The target is a HigB family toxin of a type II toxin-antitoxin system from Rhodospirillales, with the sequence: MRLLGTGVLTALIEREEKNNIRQGEALRGALKTWRLIVRTSMWKKTTEVQAQFGTADHVGNNRMVFNVCGNKYRLVVLFNYIVPVARVRFAGTHSEYDKIDAKTI

The starting design is a 69-residue helical minibinder: DDEEEMDEEEELEEKVWEKNEKEFEAFTKEYKRLLKENAKKGKAKEIYKKAKQAFQEMFNKALAEEAQQ

This is the structural model for those sequences.
């Protein structure tokens, strides 16, 4: 799929690397793999995404939530299966995710 | 190297999505509504094909307009 909105991933990685270089490097590696899978996949529906990412959940308004580095980080991704395209709307810690409205971000 | 560079095409597409996000979301909602209304009549493939074509035309028009700026 075409992948857009990756600037929030870069910002999270850089912030986390400043806080803890080993955790930030783990996040960078995990997001590199996640981006590759998304860019090389042609998903047509939510269940195909979940087959690839078993912990991904649909949260409404074409948005899915992904877990990265176990439960430490969450991504909210807006999908359009017609184009197709995936747009990252949010990337942050679990506690930061609890403060946003995943259905509307 | 942790350097992340977006090429000019990717940056242009990001701008198109940001400027037209509500319109693209409204299109997607209309497509889902049509699928629900026609779910059992064997029309799903036809609706998908028409929606894909219409969206690609809308997106390509917006992309061309953005490229002229």
């Amino acid at each position: 799929m075409r992948l857009l909105g990756t600037g929030v991933l870069t910002a999270l990685i850089e912030r986390e690397e400043k806080n803890n270089i080993r955790q930030g490097e783990a996040l960078r590696g995990a997001l590199k793999t996640w981006r590759l899978i998304v860019r090389t996949s042609m998903w047509k529906k939510t269940t195909e995404v979940q087959a690839q990412f078993g912990t991904a959940d649909h949260v409404g308004n074409n948005r899915m939530v992904f877990n990265v580095c176990g439960n430490k980080y969450r991504l909210v991704v807006l999908f359009n299966y017609i184009v197709p395209v995936a747009r990252v709307r949010f990337a942050g810690t679990h506690s930061e995710y609890d403060k946003i409205d995943a259905k509307t971000i | 190297d942790d350097e992340e560079e977006m090429d000019e095409e990717e940056e242009l597409e990001e701008k198109v999505w940001e400027k037209n996000e509500k319109e693209f979301e409204a299109f997607t909602k209309e497509y889902k509504r049509l699928l629900k209304e026609n779910a059992k009549k064997g029309k799903a493939k036809e609706i998908y094909k028409k929606a894909k074509q219409a969206f690609q035309e809308m997106f390509n028009k917006a992309l061309a307009e953005e490229a002229q700026q």

The site on the target comprises strand residues Arg2, Leu3, Leu4, Asn80, Val85 and Arg87, helix residues Thr6, Thr10, Arg28, Lys32, Arg35 and Arg39, and loop residues Gly5, Met42, Ile82, Val83 and Pro84. All complexes are computed, and all binding outcomes are predicted from them rather than measured. Each variant is compared with the parent sequence, the best design up to that point.

The starting design has no reliable placement on the target, so its residues have no assignable contacts. Glu13Pro and Glu14Leu replace adjacent acids in the binder's first helix. Predicted binding is unchanged. Proline usually disrupts helices, but a parent with no defined interface may have little to lose.

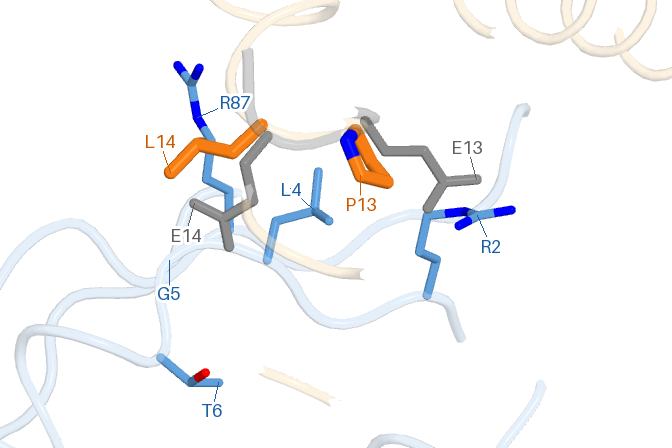
Glu13Pro and Glu14Leu near target Arg2, Leu4, Gly5, Thr6 and Arg87, with old side chains gray, new ones orange and target residues blue. The close-ups each come from a single predicted structure, whose polar contacts are dashed; the text goes by what most predictions agree on, which may be fewer bonds.

Glu14Ile in the first helix is paired with Phe55Val in the second, neither with a known partner. This variant is predicted to bind worse and remains unplaced. Both new side chains are β-branched and may weaken their helices.

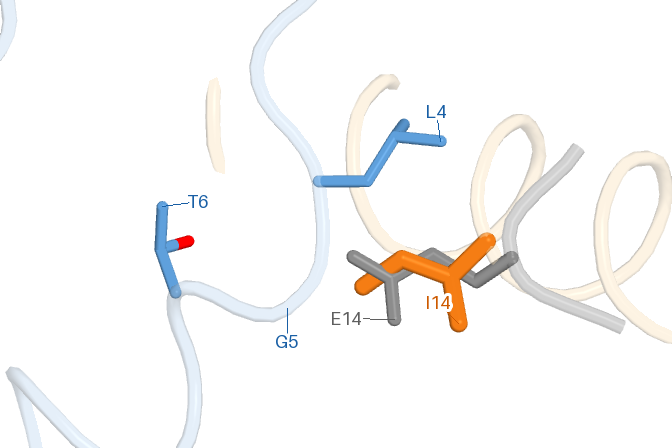
Glu14Ile beside target Leu4, Gly5 and Thr6.

Glu4Ser and Gln56Tyr alter one polar residue in each helix, again without established contacts. Computed binding stays level. In this variant's model, Ser4 has no consistent partner and Tyr56 only grazes target Arg2, apparently too little to matter.

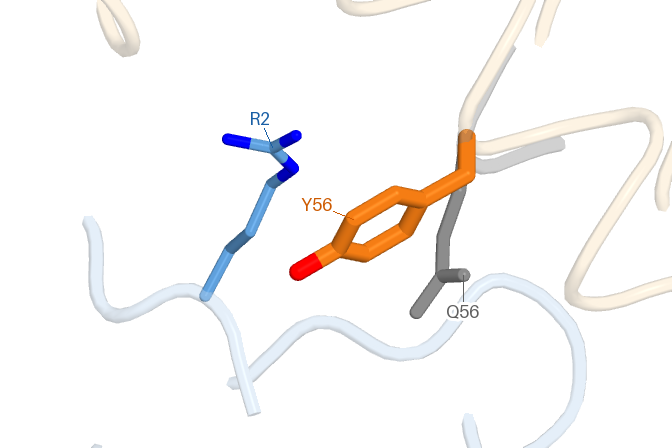
Gln56Tyr near target Arg2, with the old binder overlaid on the new pose.

Tyr31Phe removes a hydroxyl from the first helix, and Glu57Ala removes a charge from the second. Predicted binding is unchanged, and the position of the binder remains uncertain.

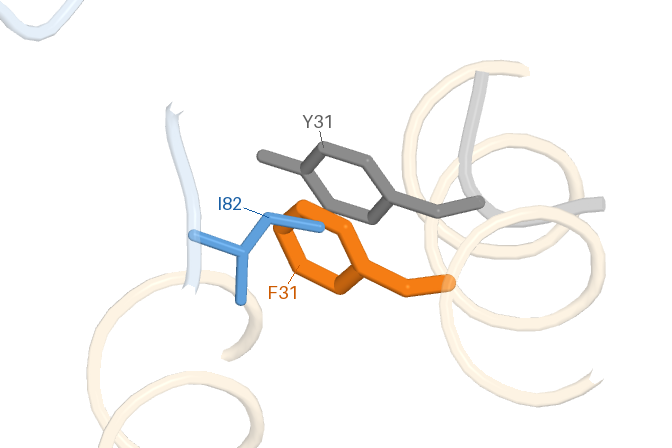
Tyr31Phe near target Ile82.

Glu4Gln neutralizes an acid while Trp17Tyr shrinks an aromatic side chain, both in the first helix. The variant is expected to bind about as well as the parent sequence. Neither conservative change yields a defined interface.

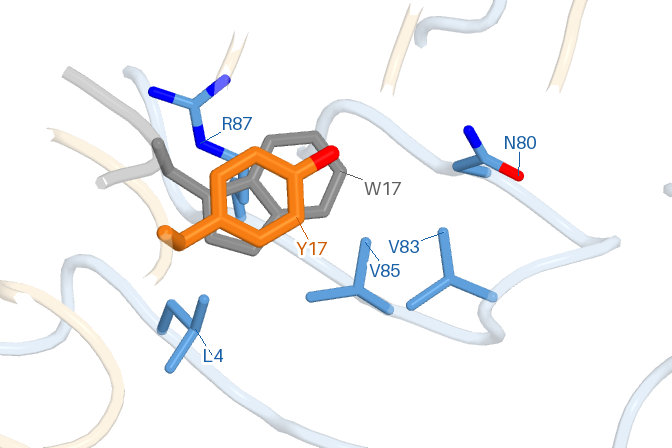
Trp17Tyr among target Leu4, Asn80, Val83, Val85 and Arg87.

Glu21Tyr exchanges a first-helix acid for an aromatic ring. Computed binding holds steady, and no dependable contacts emerge.

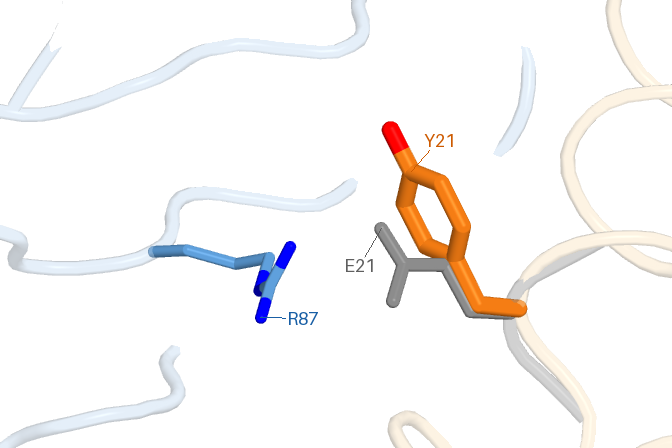
Glu21Tyr near target Arg87, with the old binder overlaid on the new pose.

Lys32Gly deletes a long basic side chain late in the first helix. Predicted binding is unchanged despite the flexibility of glycine, and the complex is still poorly defined.

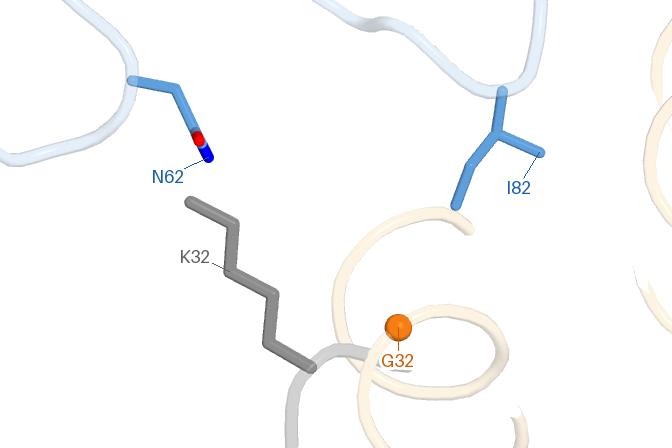
Lys32Gly near target Asn62 and Ile82.

Asp2Leu and Glu10Lys make the binder's acidic N-terminal segment less negative. The variant is predicted to bind no better or worse. Without a settled pose, it says little about charge pairing.

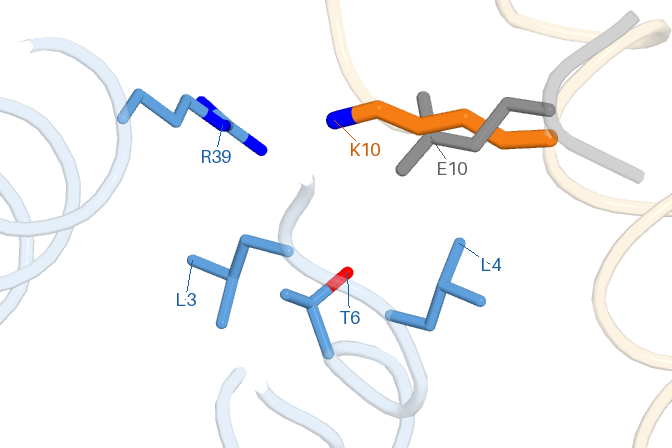
Glu10Lys near target Leu3, Leu4, Thr6 and Arg39.

Tyr31Phe recurs, now with the second-helix charge reversal Glu57Lys. Computed binding is essentially the same, and the binder again finds no definite position.

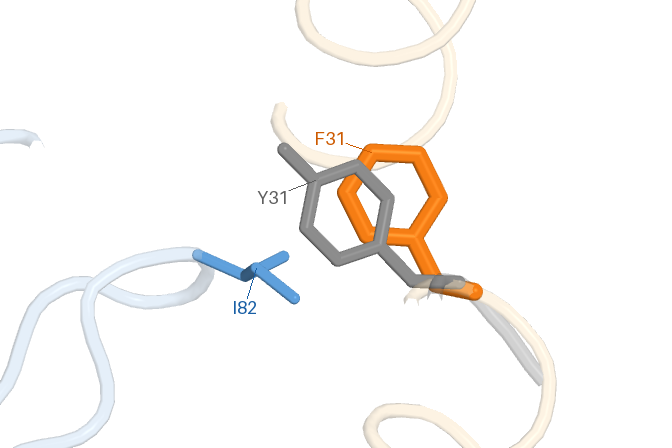
Tyr31Phe near target Ile82, with the old binder overlaid on the new pose.

Glu13Leu and Tyr31Arg replace an acid with a hydrophobic residue and an aromatic ring with a cation, both in the first helix. Predicted binding is reduced. Added positive charge may suit an arginine-rich site poorly, but the lysine variants show no such penalty, and no contacts are available to explain the loss.

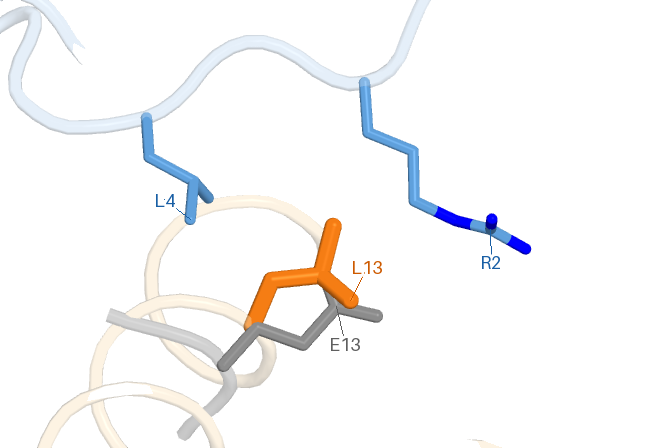
Glu13Leu near target Arg2 and Leu4.

Asp2Ser removes a charge at the binder's N-terminus. Predicted binding is unchanged and the placement stays unresolved, so the starting design remains the parent sequence.

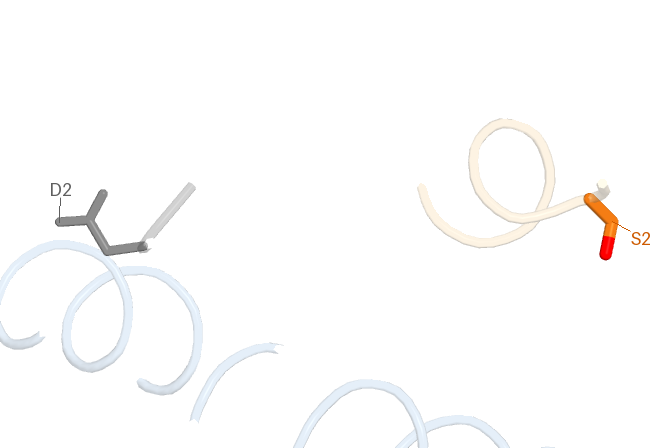
Asp2Ser, with the old binder overlaid on the new pose and no target residue close enough to draw.

Thr28Ala shortens a first-helix side chain with no known partner. The variant is predicted to bind better and becomes the parent sequence. The binder now adopts a defined pose, although Ala28 itself has no persistent contact with the target. The effect is probably indirect: alanine favors helices more than threonine does and may stabilize the binding conformation.

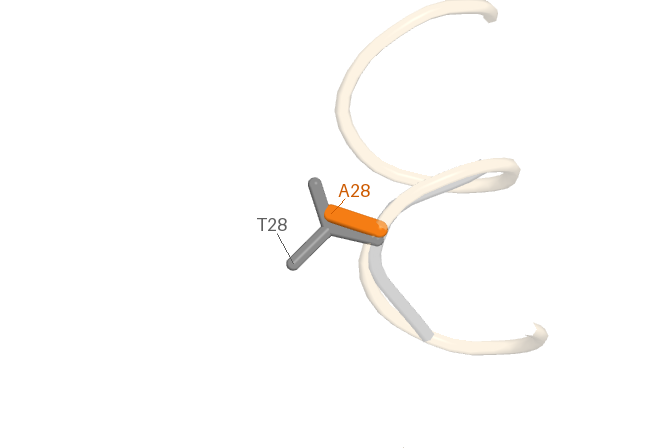
Thr28Ala, with the old binder overlaid on the new pose and no target residue close enough to draw.

Phe59Met replaces a second-helix ring that rests against target Arg2. Computed binding goes down, and the substitution is dropped. The defined pose is lost as well. A flat aromatic face can support an arginine through packing and cation-π attraction, which flexible methionine probably cannot reproduce.

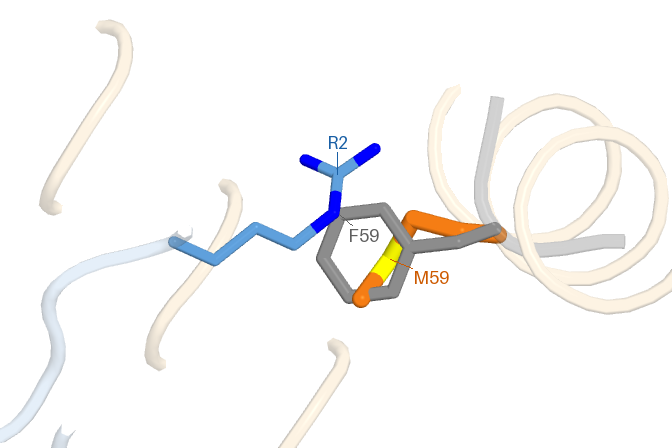
Phe59Met beside target Arg2.

Glu14Thr and Lys29Ala both fall in the first helix. Glu14 hydrogen-bonds to the backbone of target Gly5 and forms a salt bridge with target Arg87, whereas Lys29 has no regular partner. Predicted binding is improved, and both substitutions are carried forward.

Thr14 keeps the Gly5 hydrogen bond, and Ala29 makes no lasting contact. Target Arg87 now pairs with binder Glu21 and packs against binder Trp17. Binder Glu10 stops packing against target Arg39, and binder Tyr48 and Asn60 lose hydrogen bonds to the target's Tyr81 backbone and Arg2, respectively. The shorter threonine may release Arg87 to better-placed partners, or Ala29 may stabilize the helix, but the two contributions cannot be separated.

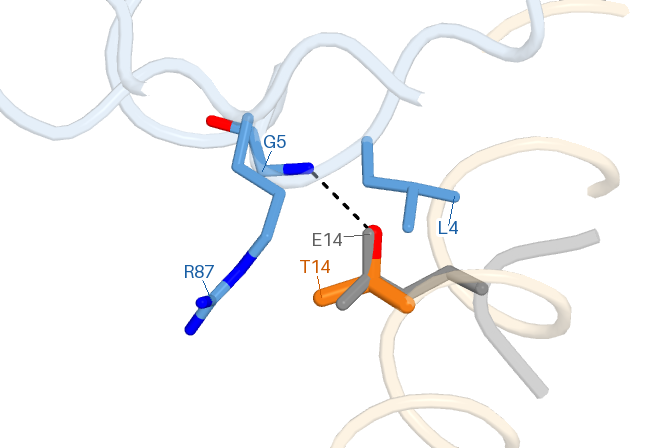
Glu14Thr near target Leu4, Gly5 and Arg87.

Glu21Ile replaces the acid bridging to target Arg87, and Gln56Met replaces a second-helix residue that only brushes target Arg2. The variant is expected to be a weaker binder and is not kept. Ile21 makes only marginal contact with Arg87, and Met56 has no steady partner. The lost salt bridge is the likelier cause, though it is not tested alone. Glu21Tyr may have been neutral earlier because that parent had no defined interface.

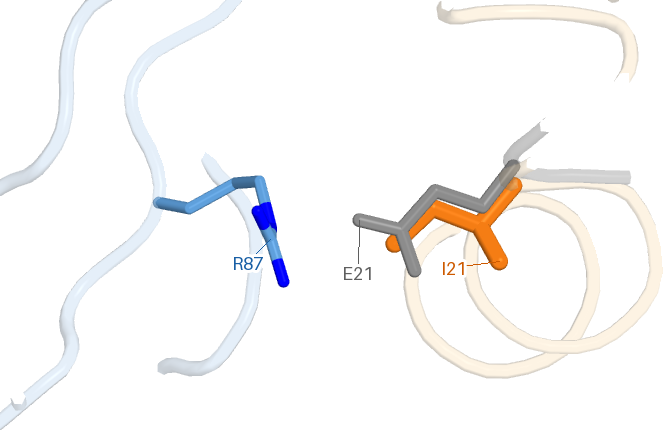
Glu21Ile beside target Arg87.

Tyr48Arg and Phe55Trp change two aromatic residues in the second helix. Tyr48 lies against target Lys44 and Ile82, and Phe55 against target Val83. Computed binding goes up, and both substitutions are retained.

Arg48 has no consistent contact with the target, while Trp55 covers target Val83, Pro84 and Val85. Binder Ala28 also gains packing against target Val83, binder Lys32 against target Ile82, and binder Glu10 against target Leu3. The larger indole plausibly fits this hydrophobic patch more fully, although removing Tyr48 may also help the binder reseat.

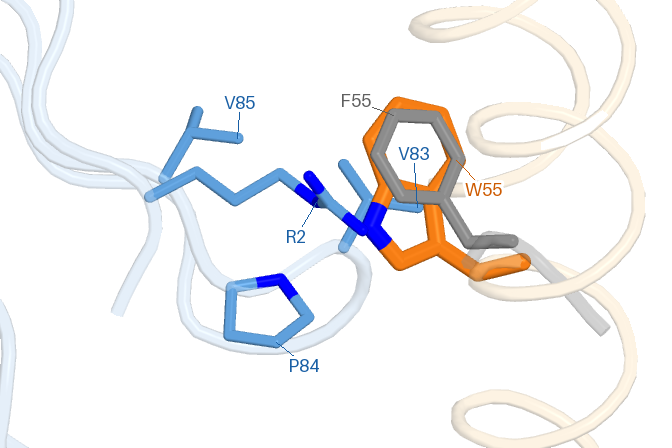
Phe55Trp near target Arg2, Val83, Pro84 and Val85.

The best design combines Glu14Thr, Thr28Ala, Lys29Ala, Tyr48Arg and Phe55Trp. It has a confidently modeled interface and is predicted to bind far better than the starting design: DDEEEMDEEEELETKVWEKNEKEFEAFAAEYKRLLKENAKKGKAKEIRKKAKQAWQEMFNKALAEEAQQ

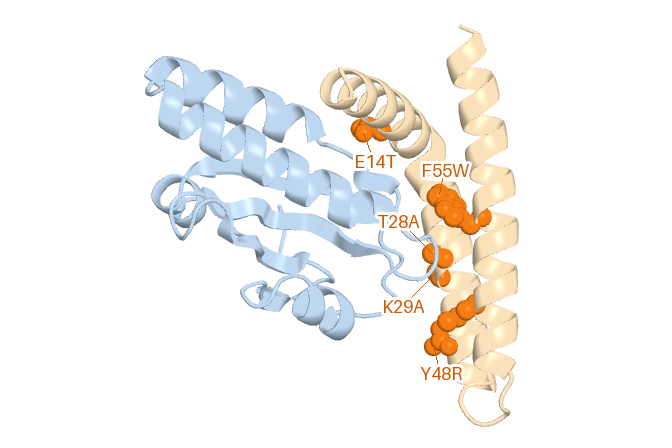
The complete complex, with the target pale blue, the binder pale orange and side chains that differ from the start shown as orange spheres.

The predictions favor a binder that covers the target's hydrophobic patch from Ile82 to Val85. Large aromatics suit binder positions 17 and 55: Trp17 contacts target Leu4, Val83, Val85 and Arg87, and Trp55 spans target Val83 to Val85. Binder Phe27, Ala28, Lys32 and Leu35 complete the packing around target Ile82 and Val83, with small alanine preferred to threonine at position 28. Binder position 14 accommodates a short polar side chain that hydrogen-bonds to the target's Gly5 backbone.

Around this patch, the models pair the target's basic residues with acids. Binder Glu21 meets target Arg87, and binder Asp7, Glu9 and Glu10 engage target Arg35 and Arg39, against which binder Met6 also packs. Binder Asp2 and Glu3 reach target Lys32 and Arg28, respectively. Target Arg2 takes a salt bridge from binder Glu13, a hydrogen bond from binder Asn60 and an aromatic face from binder Phe59. Most of these contacts are not tested individually in a defined pose. The predictions argue most directly against replacing the ring at position 59 with methionine and, less certainly, against a hydrophobic residue in place of the acid at position 21.